User: The target is the beta-lactamase-inhibitor-like PepSY-like domain-containing protein from Sphingobacteriaceae.

Target sequence: MRYPLPLFILFLAVACTGPTKQLNKTAQHNAQKYLQNYLTDFSSYKPVSFSKLDSIMESHLNNEEYIRLDDSVMEMEAIRFRDMGEDFKLYKQRETTGWYTKKQNNFKHLQDSIARKVKPRFSGYKLEHEFMAADTTGKSTLNNYIFCFDEEGRLLKVIK

Starting minibinder: MREEERKLRQRREMLEAFERRLERLFQNRASEDDDDYYNPRYPSRNERFEDYLKRFQKLFRKAFERKYRRR

This is the structural model for those sequences.
Amino acid sequence: MRYPLPLFILFLAVACTGPTKQLNKTAQHNAQKYLQNYLTDFSSYKPVSFSKLDSIMESHLNNEEYIRLDDSVMEMEAIRFRDMGEDFKLYKQRETTGWYTKKQNNFKHLQDSIARKVKPRFSGYKLEHEFMAADTTGKSTLNNYIFCFDEEGRLLKVIK
Amino acid sequence: MREEERKLRQRREMLEAFERRLERLFQNRASEDDDDYYNPRYPSRNERFEDYLKRFQKLFRKAFERKYRRR
């Protein structure tokens, strides 16, 4: 019989460690390296603040099948619209019987099943950075970017 | 009352009801997001639904205005 305790301790140790001071330095460095290449005039760059490196969780909302079911719900509205314009008799029949809503509710029920099955998991870090830099007109402006990293501190996305 | 005018009024009323339904559907589904699970690496549910709303409103206005426009 396999006891889960060794696996439980290992997972807790990984989950509880969080970002190291070295990882924070690497993330800040990678954020500034991005800005060195991105900004029109990096010589104007003045850092104001960095947030703490914060964990990002991946959840059912990022699950491919869950997202496809969102699309299916929205496509049912497109089908309702098409029926209304192209086959009004069919539209009335389907609206009266609740055909569109029943289909959408079935997709939502499938999404609820995924939400119960897919557990949140760690997927990387984010870092908020406030800085001054000249814009394209030469005017110094305050900026606040969010930098998103993988589990190893590699930059994946910048939200401006 | 002319039959043509009655049909146009009925269709305009349906168009307006449908637009309100779309807005309510997208707002309701967008508000179902849980901030505890926000992941900025992916387009948010709000962003995806805003894209849907924009596309549907454009197609909807174009198609219905063309089809139901008075002569």
């Amino acid at each position: 019989m396999r006891y889960p305790l060794p696996l439980f301790i290992l997972f807790l140790a990984v989950a509880c460690t969080g970002p190291t001071k070295q990882l924070n330095k690497t993330a800040q460095h990678n954020a500034q390296k991005y800005l060195q290449n991105y900004l029109t005039d990096f010589s104007s760059y003045k850092p104001v603040s960095f947030s703490k490196l914060d964990s990002i969780m991946e959840s059912h909302l990022n699950n491919e099948e869950y997202i496809r079911l969102d699309d299916s719900v929205m496509e049912m509205e497109a089908i309702r619209f098409r029926d209304m314009g192209e086959d009004f008799k069919l539209y009335k029949q389907r609206e009266t019987t609740g055909w569109y809503t029943k289909k959408q509710n079935n997709f939502k029920h499938l999404q609820d099943s995924i939400a119960r099955k897919v557990k949140p998991r760690f997927s990387g870090y984010k870092l908020e950075h406030e800085f001054m830099a000249a814009d394209t007109t030469g005017k110094s402006t305050l900026n606040n970017y969010i930098f998103c990293f993988d589990e190893e501190g590699r930059l994946l996305k910048v939200i401006k | 009352m002319r039959e043509e005018e009655r049909k146009l009024r009925q269709r305009r009323e349906m168009l307006e009801a449908f637009e309100r339904r779309l807005e309510r559907l997208f707002q309701n589904r967008a508000s179902e997001d849980d901030d505890d699970y926000y992941n900025p690496r992916y387009p948010s549910r709000n962003e995806r639904f805003e894209d849907y709303l924009k596309r549907f409103q454009k197609l909807f206005r174009k198609a219905f205005e063309r089809k139901y426009r008075r002569r």

All structures and outcomes here are computed predictions, and none has been confirmed by experiment.

What does Asn39Gly/Arg48Asp do to the binder?

Advisor: It ranks far lower than the starting design. Binder loop residue Asn39 hydrogen-bonds to target Ser123 and the Met57 backbone, while Arg48 on the binder's second helix pairs with target Asp70. The variant has no reliable pose, but glycine cannot make those side-chain bonds, and aspartate probably repels Asp70.

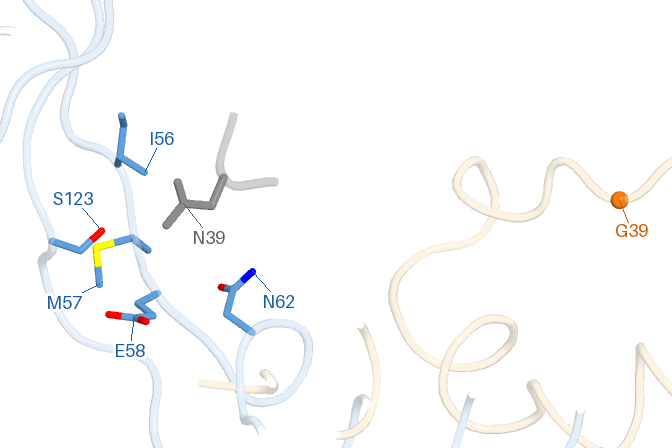
Asn39Gly is overlaid on the earlier pose near target Met57 and Ser123, with the old side chain gray, the new residue orange and the target blue. In every panel, a dashed line is a polar contact in that particular model; the text counts only contacts that most of the models share.

User: What about Arg21Leu/Tyr42His?

Advisor: This pair is predicted to be damaging. Arg21 on the binder's first helix forms a salt bridge with target Glu77, and binder loop residue Tyr42 hydrogen-bonds to target Glu58. The new contacts are uncertain, though leucine lacks the charge and histidine may not reach.

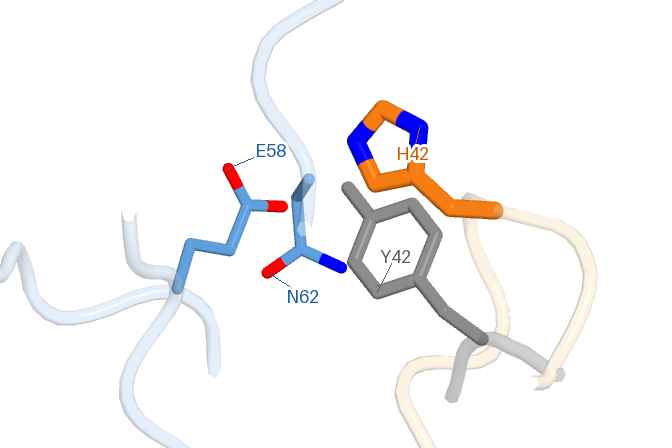
Tyr42His is shown with target Glu58 and Asn62.

User: And Arg21Leu/Phe56Tyr/Phe60Met?

Advisor: It ranks much lower. Besides removing the same salt bridge, it alters two second-helix rings that rest against target Ala78 and Phe81. An added hydroxyl and a flexible methionine may fit that nonpolar patch poorly, but there is no dependable pose to check.

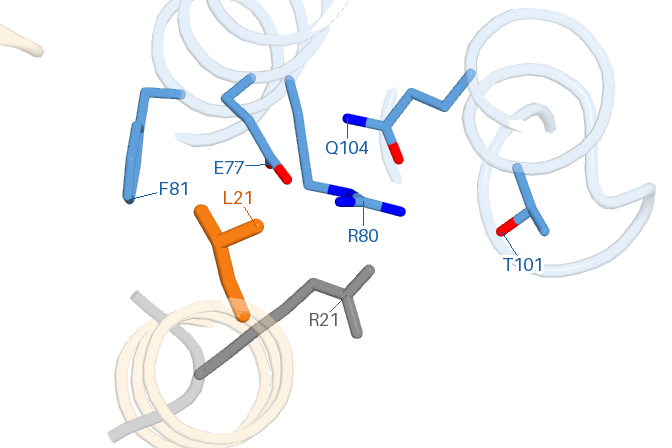
Arg21Leu appears with target Glu77, Arg80 and Phe81.

User: How does Phe18Trp/Arg48Tyr/Phe49Lys fare?

Advisor: It ranks lower. Originally, binder Phe18 meets target Phe81, and binder Phe49 lies against target Asp70 and Met74. The variant's placement is unclear; a bulkier ring at 18, the lost Arg48 salt bridge or a charge replacing Phe49 could each contribute.

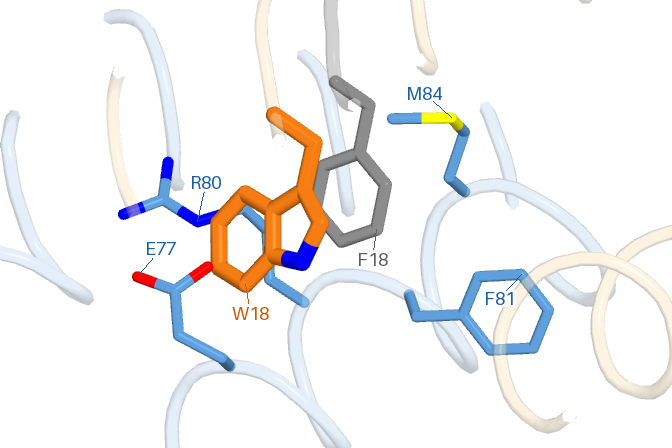
Phe18Trp is laid onto the earlier pose near target Phe81 and Met84.

User: What happens with Arg29Lys/Phe56Gly?

Advisor: The prediction is strongly damaging. Binder Arg29, in the first helix, pairs with target Asp70 and hydrogen-bonds to target Gln111. Lysine keeps the charge with less reach, while glycine removes the ring covering target Ala78 and may loosen the second helix. No trustworthy pose emerges.

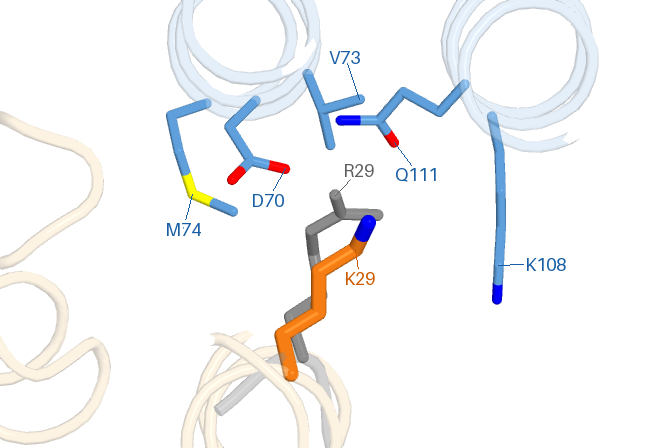
Arg29Lys is overlaid on the earlier pose with target Asp70, Met74 and Gln111.

User: What about Asn39Asp/Tyr42Phe/Phe64Leu?

Advisor: This variant ranks far lower, and its contacts are unresolved. Binder Phe64 has no consistent partner to lose. The loop changes remove hydrogen-bond donors, which plausibly costs the bonds to target Glu58 and the Met57 backbone.

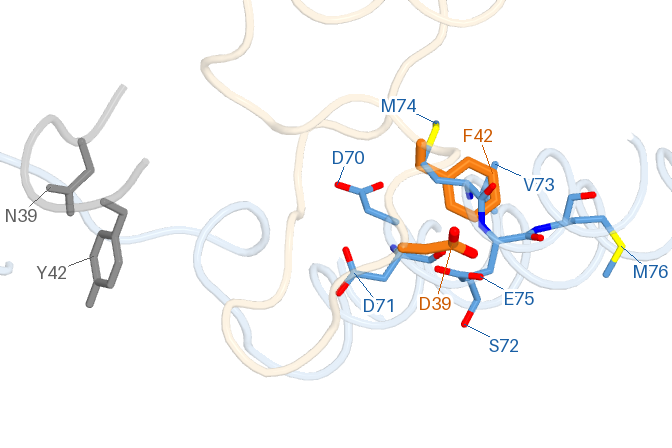
Tyr42Phe and Asn39Asp are laid onto the earlier pose, with target Asp70 through Met76 drawn.

User: And Arg48Gln/Tyr52Arg/Lys67Arg?

Advisor: These second-helix changes are predicted to be very damaging. Glutamine cannot keep the salt bridge to target Asp70, and arginine may cover target Met74 less well than Tyr52 does. Binder Lys67 only grazes target Glu86. Without a credible new pose, the cause stays open.

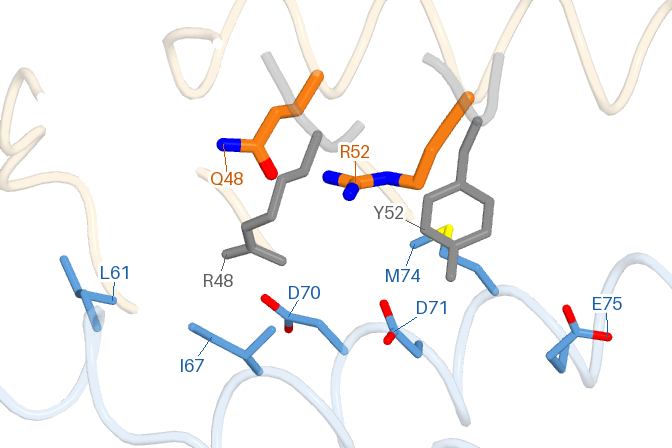
Tyr52Arg and Arg48Gln are overlaid on the earlier pose near target Asp70, Asp71 and Met74.

User: How about Tyr37Gln/Pro43Asp/Phe60Thr?

Advisor: It ranks much lower, with no settled placement. Binder Tyr37 leans from the loop onto target Ser59 and Pro120, and binder Phe60 meets target Phe81, so smaller polar replacements probably sacrifice packing. Binder Pro43 has no lasting contact but may shape the loop.

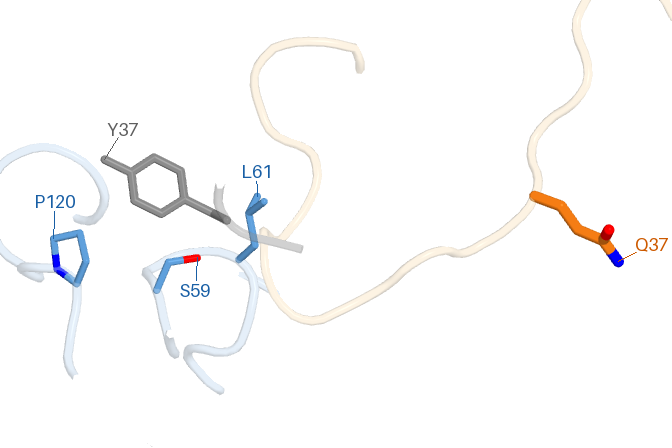
Tyr37Gln is laid onto the earlier pose beside target Ser59, Leu61 and Pro120.

User: What does Tyr37Pro/Arg41Asn do?

Advisor: It is predicted to be severely damaging. Binder loop residue Arg41 lies along target Ile56, Cys148 and Leu156 and hydrogen-bonds to target Ser123. The new geometry is uncertain, but asparagine seems too short for both jobs, and proline removes the Tyr37 ring.

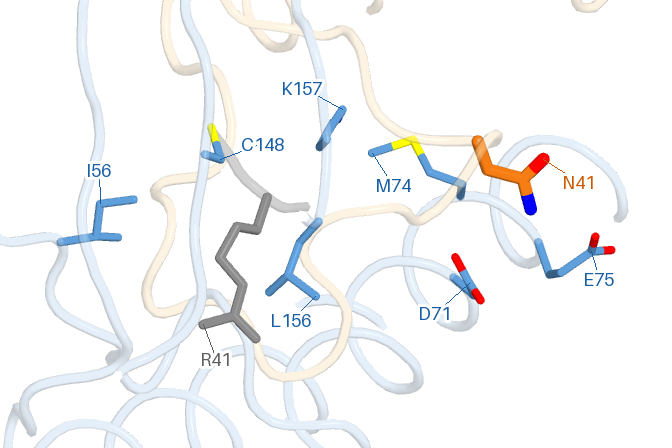
Arg41Asn is overlaid on the earlier pose with target Ile56, Cys148 and Leu156.

User: And Tyr37Leu/Phe49Arg/Tyr52Arg?

Advisor: The variant ranks far lower and cannot be placed reliably. It replaces the binder ring at target Pro120 and both rings at target Met74. Arginines might look suited to the nearby acidic residues, but methionine probably prefers uncharged cover.

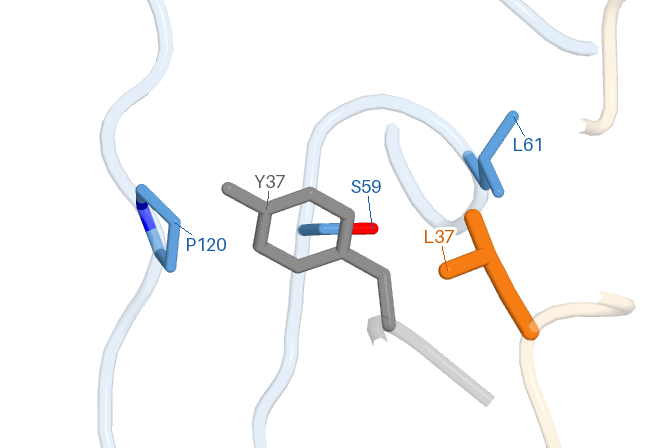
Tyr37Leu is laid onto the earlier pose near target Ser59 and Pro120.

User: What about Arg29Ile/Arg41Thr?

Advisor: It ranks much lower than the starting design, still the running best. These short, branched side chains are unlikely to reproduce the arginines' bonds to target Asp70, Gln111 and Ser123, although no firm pose shows what they do instead.

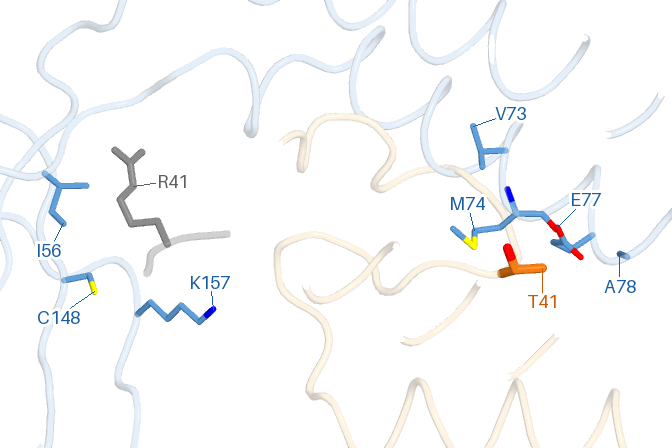
Arg41Thr is overlaid on the earlier pose with target Ile56, Cys148 and Lys157.

User: How does Arg21His/Arg45Leu fare?

Advisor: It ranks far higher and becomes the running best. Binder Arg21 pairs with target Glu77 but sits near the like charge of target Arg80. His21 instead nestles among target Arg80, Phe81, Met84 and Tyr91, hydrogen-bonding to the tyrosine. A compact, mostly neutral ring plausibly avoids repulsion while offering a bond that leucine cannot.

On the second helix, Leu45 trades the arginine's bonds to target Tyr66 and Asp70 for contact with target Leu61. The binder also shifts: its Glu13 reaches target Phe88 and Lys92, and its Ala17 replaces its Met14 against target Met84. Neither change can take sole credit.

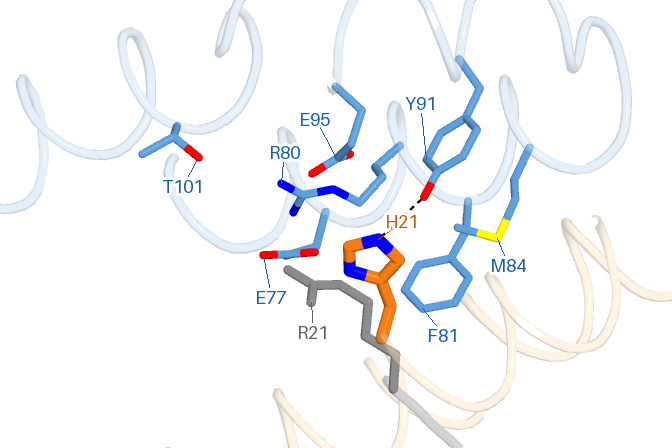
Arg21His is shown with target Arg80, Phe81, Met84 and Tyr91.

User: What does Leu25Met/Phe60Trp do to that design?

Advisor: It is predicted to be highly damaging. In the running best, binder Leu25 touches target Glu77 and Phe81, and binder Phe60 lies over target Met84 and Gly85. Tryptophan may be too large there and methionine too flexible, but the variant's pose is unreliable.

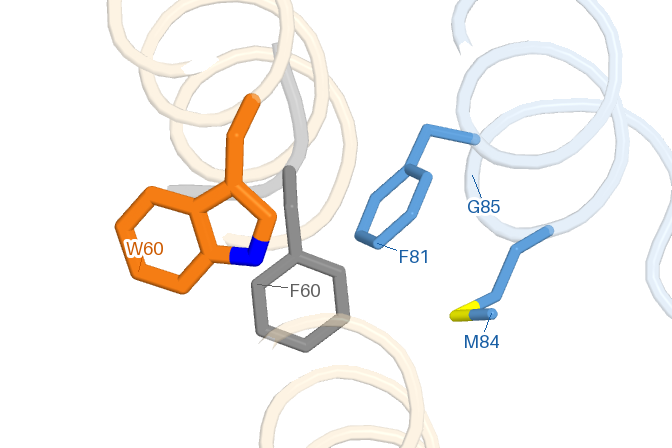
Phe60Trp appears with target Phe81, Met84 and Gly85.

User: And Ala17Glu/Tyr52Gln/Ala63Gly?

Advisor: This set is predicted to be advantageous and is carried forward. On the binder's first helix, Glu17 keeps alanine's contacts with target Phe88 and Tyr91, loses Met84 and adds a hydrogen bond to Tyr91. Binder Gln52 stays on target Met74 without tyrosine's bond to target Asp71, and binder Gly63 now only brushes target Gly85 and Glu86.

Elsewhere, binder Arg66 gains a salt bridge to target Glu86 and binder Leu59 meets target Arg82, while binder Tyr42 loses its bond to target Glu58. The added contacts may outweigh the losses, though no change is isolated.

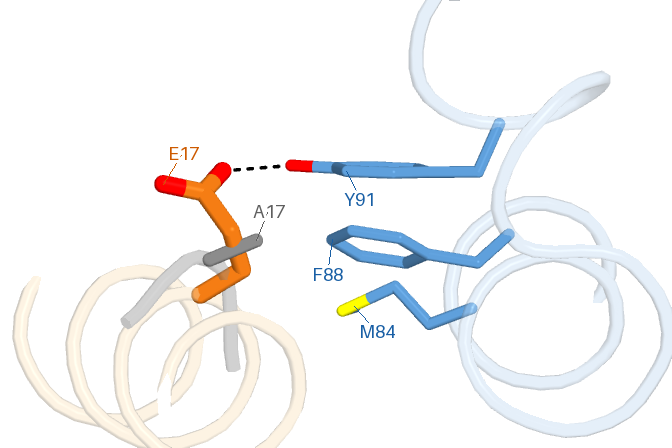
Ala17Glu is shown with target Met84, Phe88 and Tyr91.

User: What about Arg24Lys/Asn39Phe/Phe60Tyr?

Advisor: It ranks far lower than the running best. Binder Lys24 loses arginine's salt bridge to target Glu77. Binder Phe39 gives up asparagine's hydrogen bond to target Glu58, bonding only through its backbone to target Lys157, and binder Tyr37 leaves target Pro120. Binder Tyr60 moves from target Met84 and Gly85 to Phe81. Fresh loop contacts with target Ile146 and Lys157 apparently do not compensate.

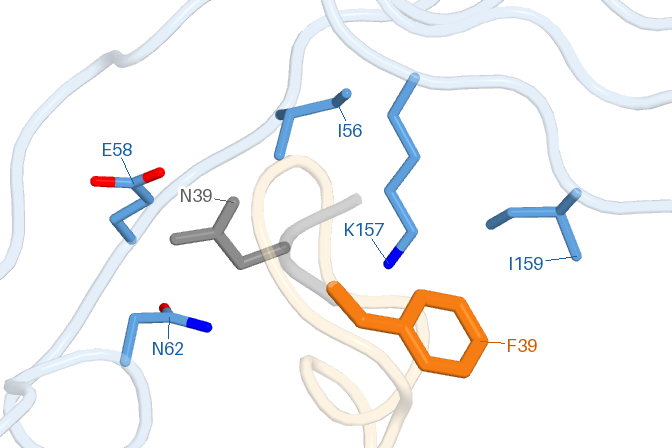
Asn39Phe appears with target Glu58, Asn62 and Lys157.

User: How does Tyr38Pro/Pro43Gln/Leu45Arg fare?

Advisor: It ranks higher and becomes the running best. Binder Pro38 abandons tyrosine's contacts with target Ile56, Cys148 and Ile159, while position 43 still has no steady partner. The restored Arg45 keeps leucine's contact with target Leu61 but not with Tyr66 or Asp70.

Binder Asn39 and Tyr42 regain their bonds to the target's Met57 backbone and Glu58, and binder Asp35 reaches target Leu61. However, binder Arg29 loses its bridge to target Asp70, and Asn39 leaves target Asn62. The loop may sit better, since the changed residues' own contacts do not explain the gain.

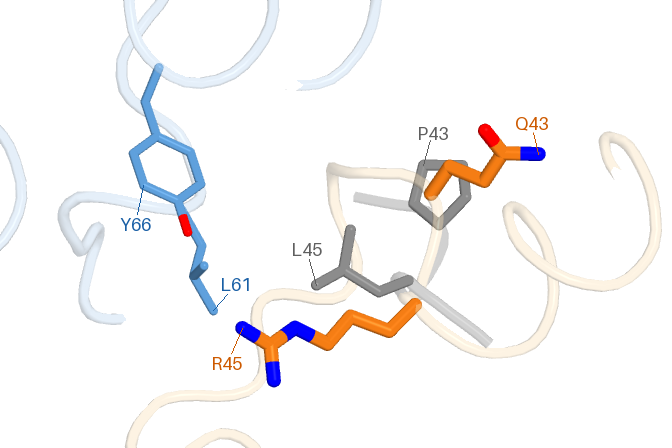
Leu45Arg and Pro43Gln are shown with target Leu61 and Tyr66, the old binder laid onto the new pose.

User: Which design is best overall, and what does this target want?

Advisor: The best carries Ala17Glu/Arg21His/Tyr38Pro/Pro43Gln/Tyr52Gln/Ala63Gly. It ranks far higher than the start, with a confidently predicted interface.

Final sequence: MREEERKLRQRREMLEEFERHLERLFQNRASEDDDDYPNPRYQSRNERFEDQLKRFQKLFRKGFERKYRRR

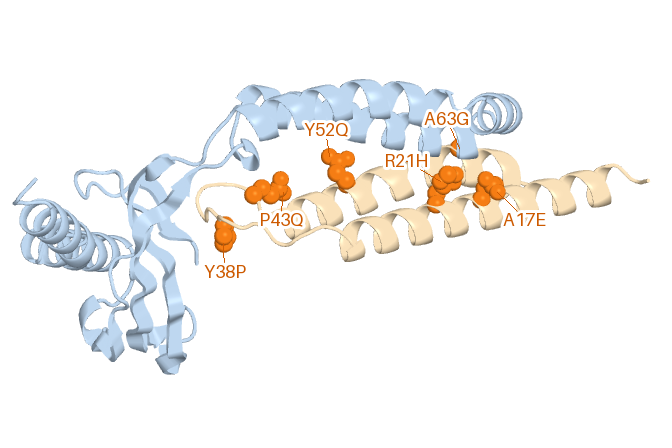
The final complex has the target pale blue, the binder pale orange and side chains differing from the start as orange spheres.

Every variant combines changes, so preferences at single positions are inferences. The predictions favor binder His21 and Glu17 as hydrogen-bond partners for target Tyr91, with nonpolar binder Phe18, Leu22, Leu25, Phe56 and Phe60 covering the target helix around Phe81. Around that core, binder Arg20, Arg24, Arg48, Arg55 and Arg66 pair with the target's acidic side chains.

In the binder loop, they favor rings at Tyr37 and Pro40 for packing, and hydrogen-bond donors at Asn39, Arg41 and Tyr42. Binder position 45 accepts leucine or arginine, and 52 accepts glutamine. The predictions argue against removing the loop donors or the charge at 48, placing positive charges at 49 or 52 against target Met74, and replacing binder Phe56 or Phe60, even with other aromatics.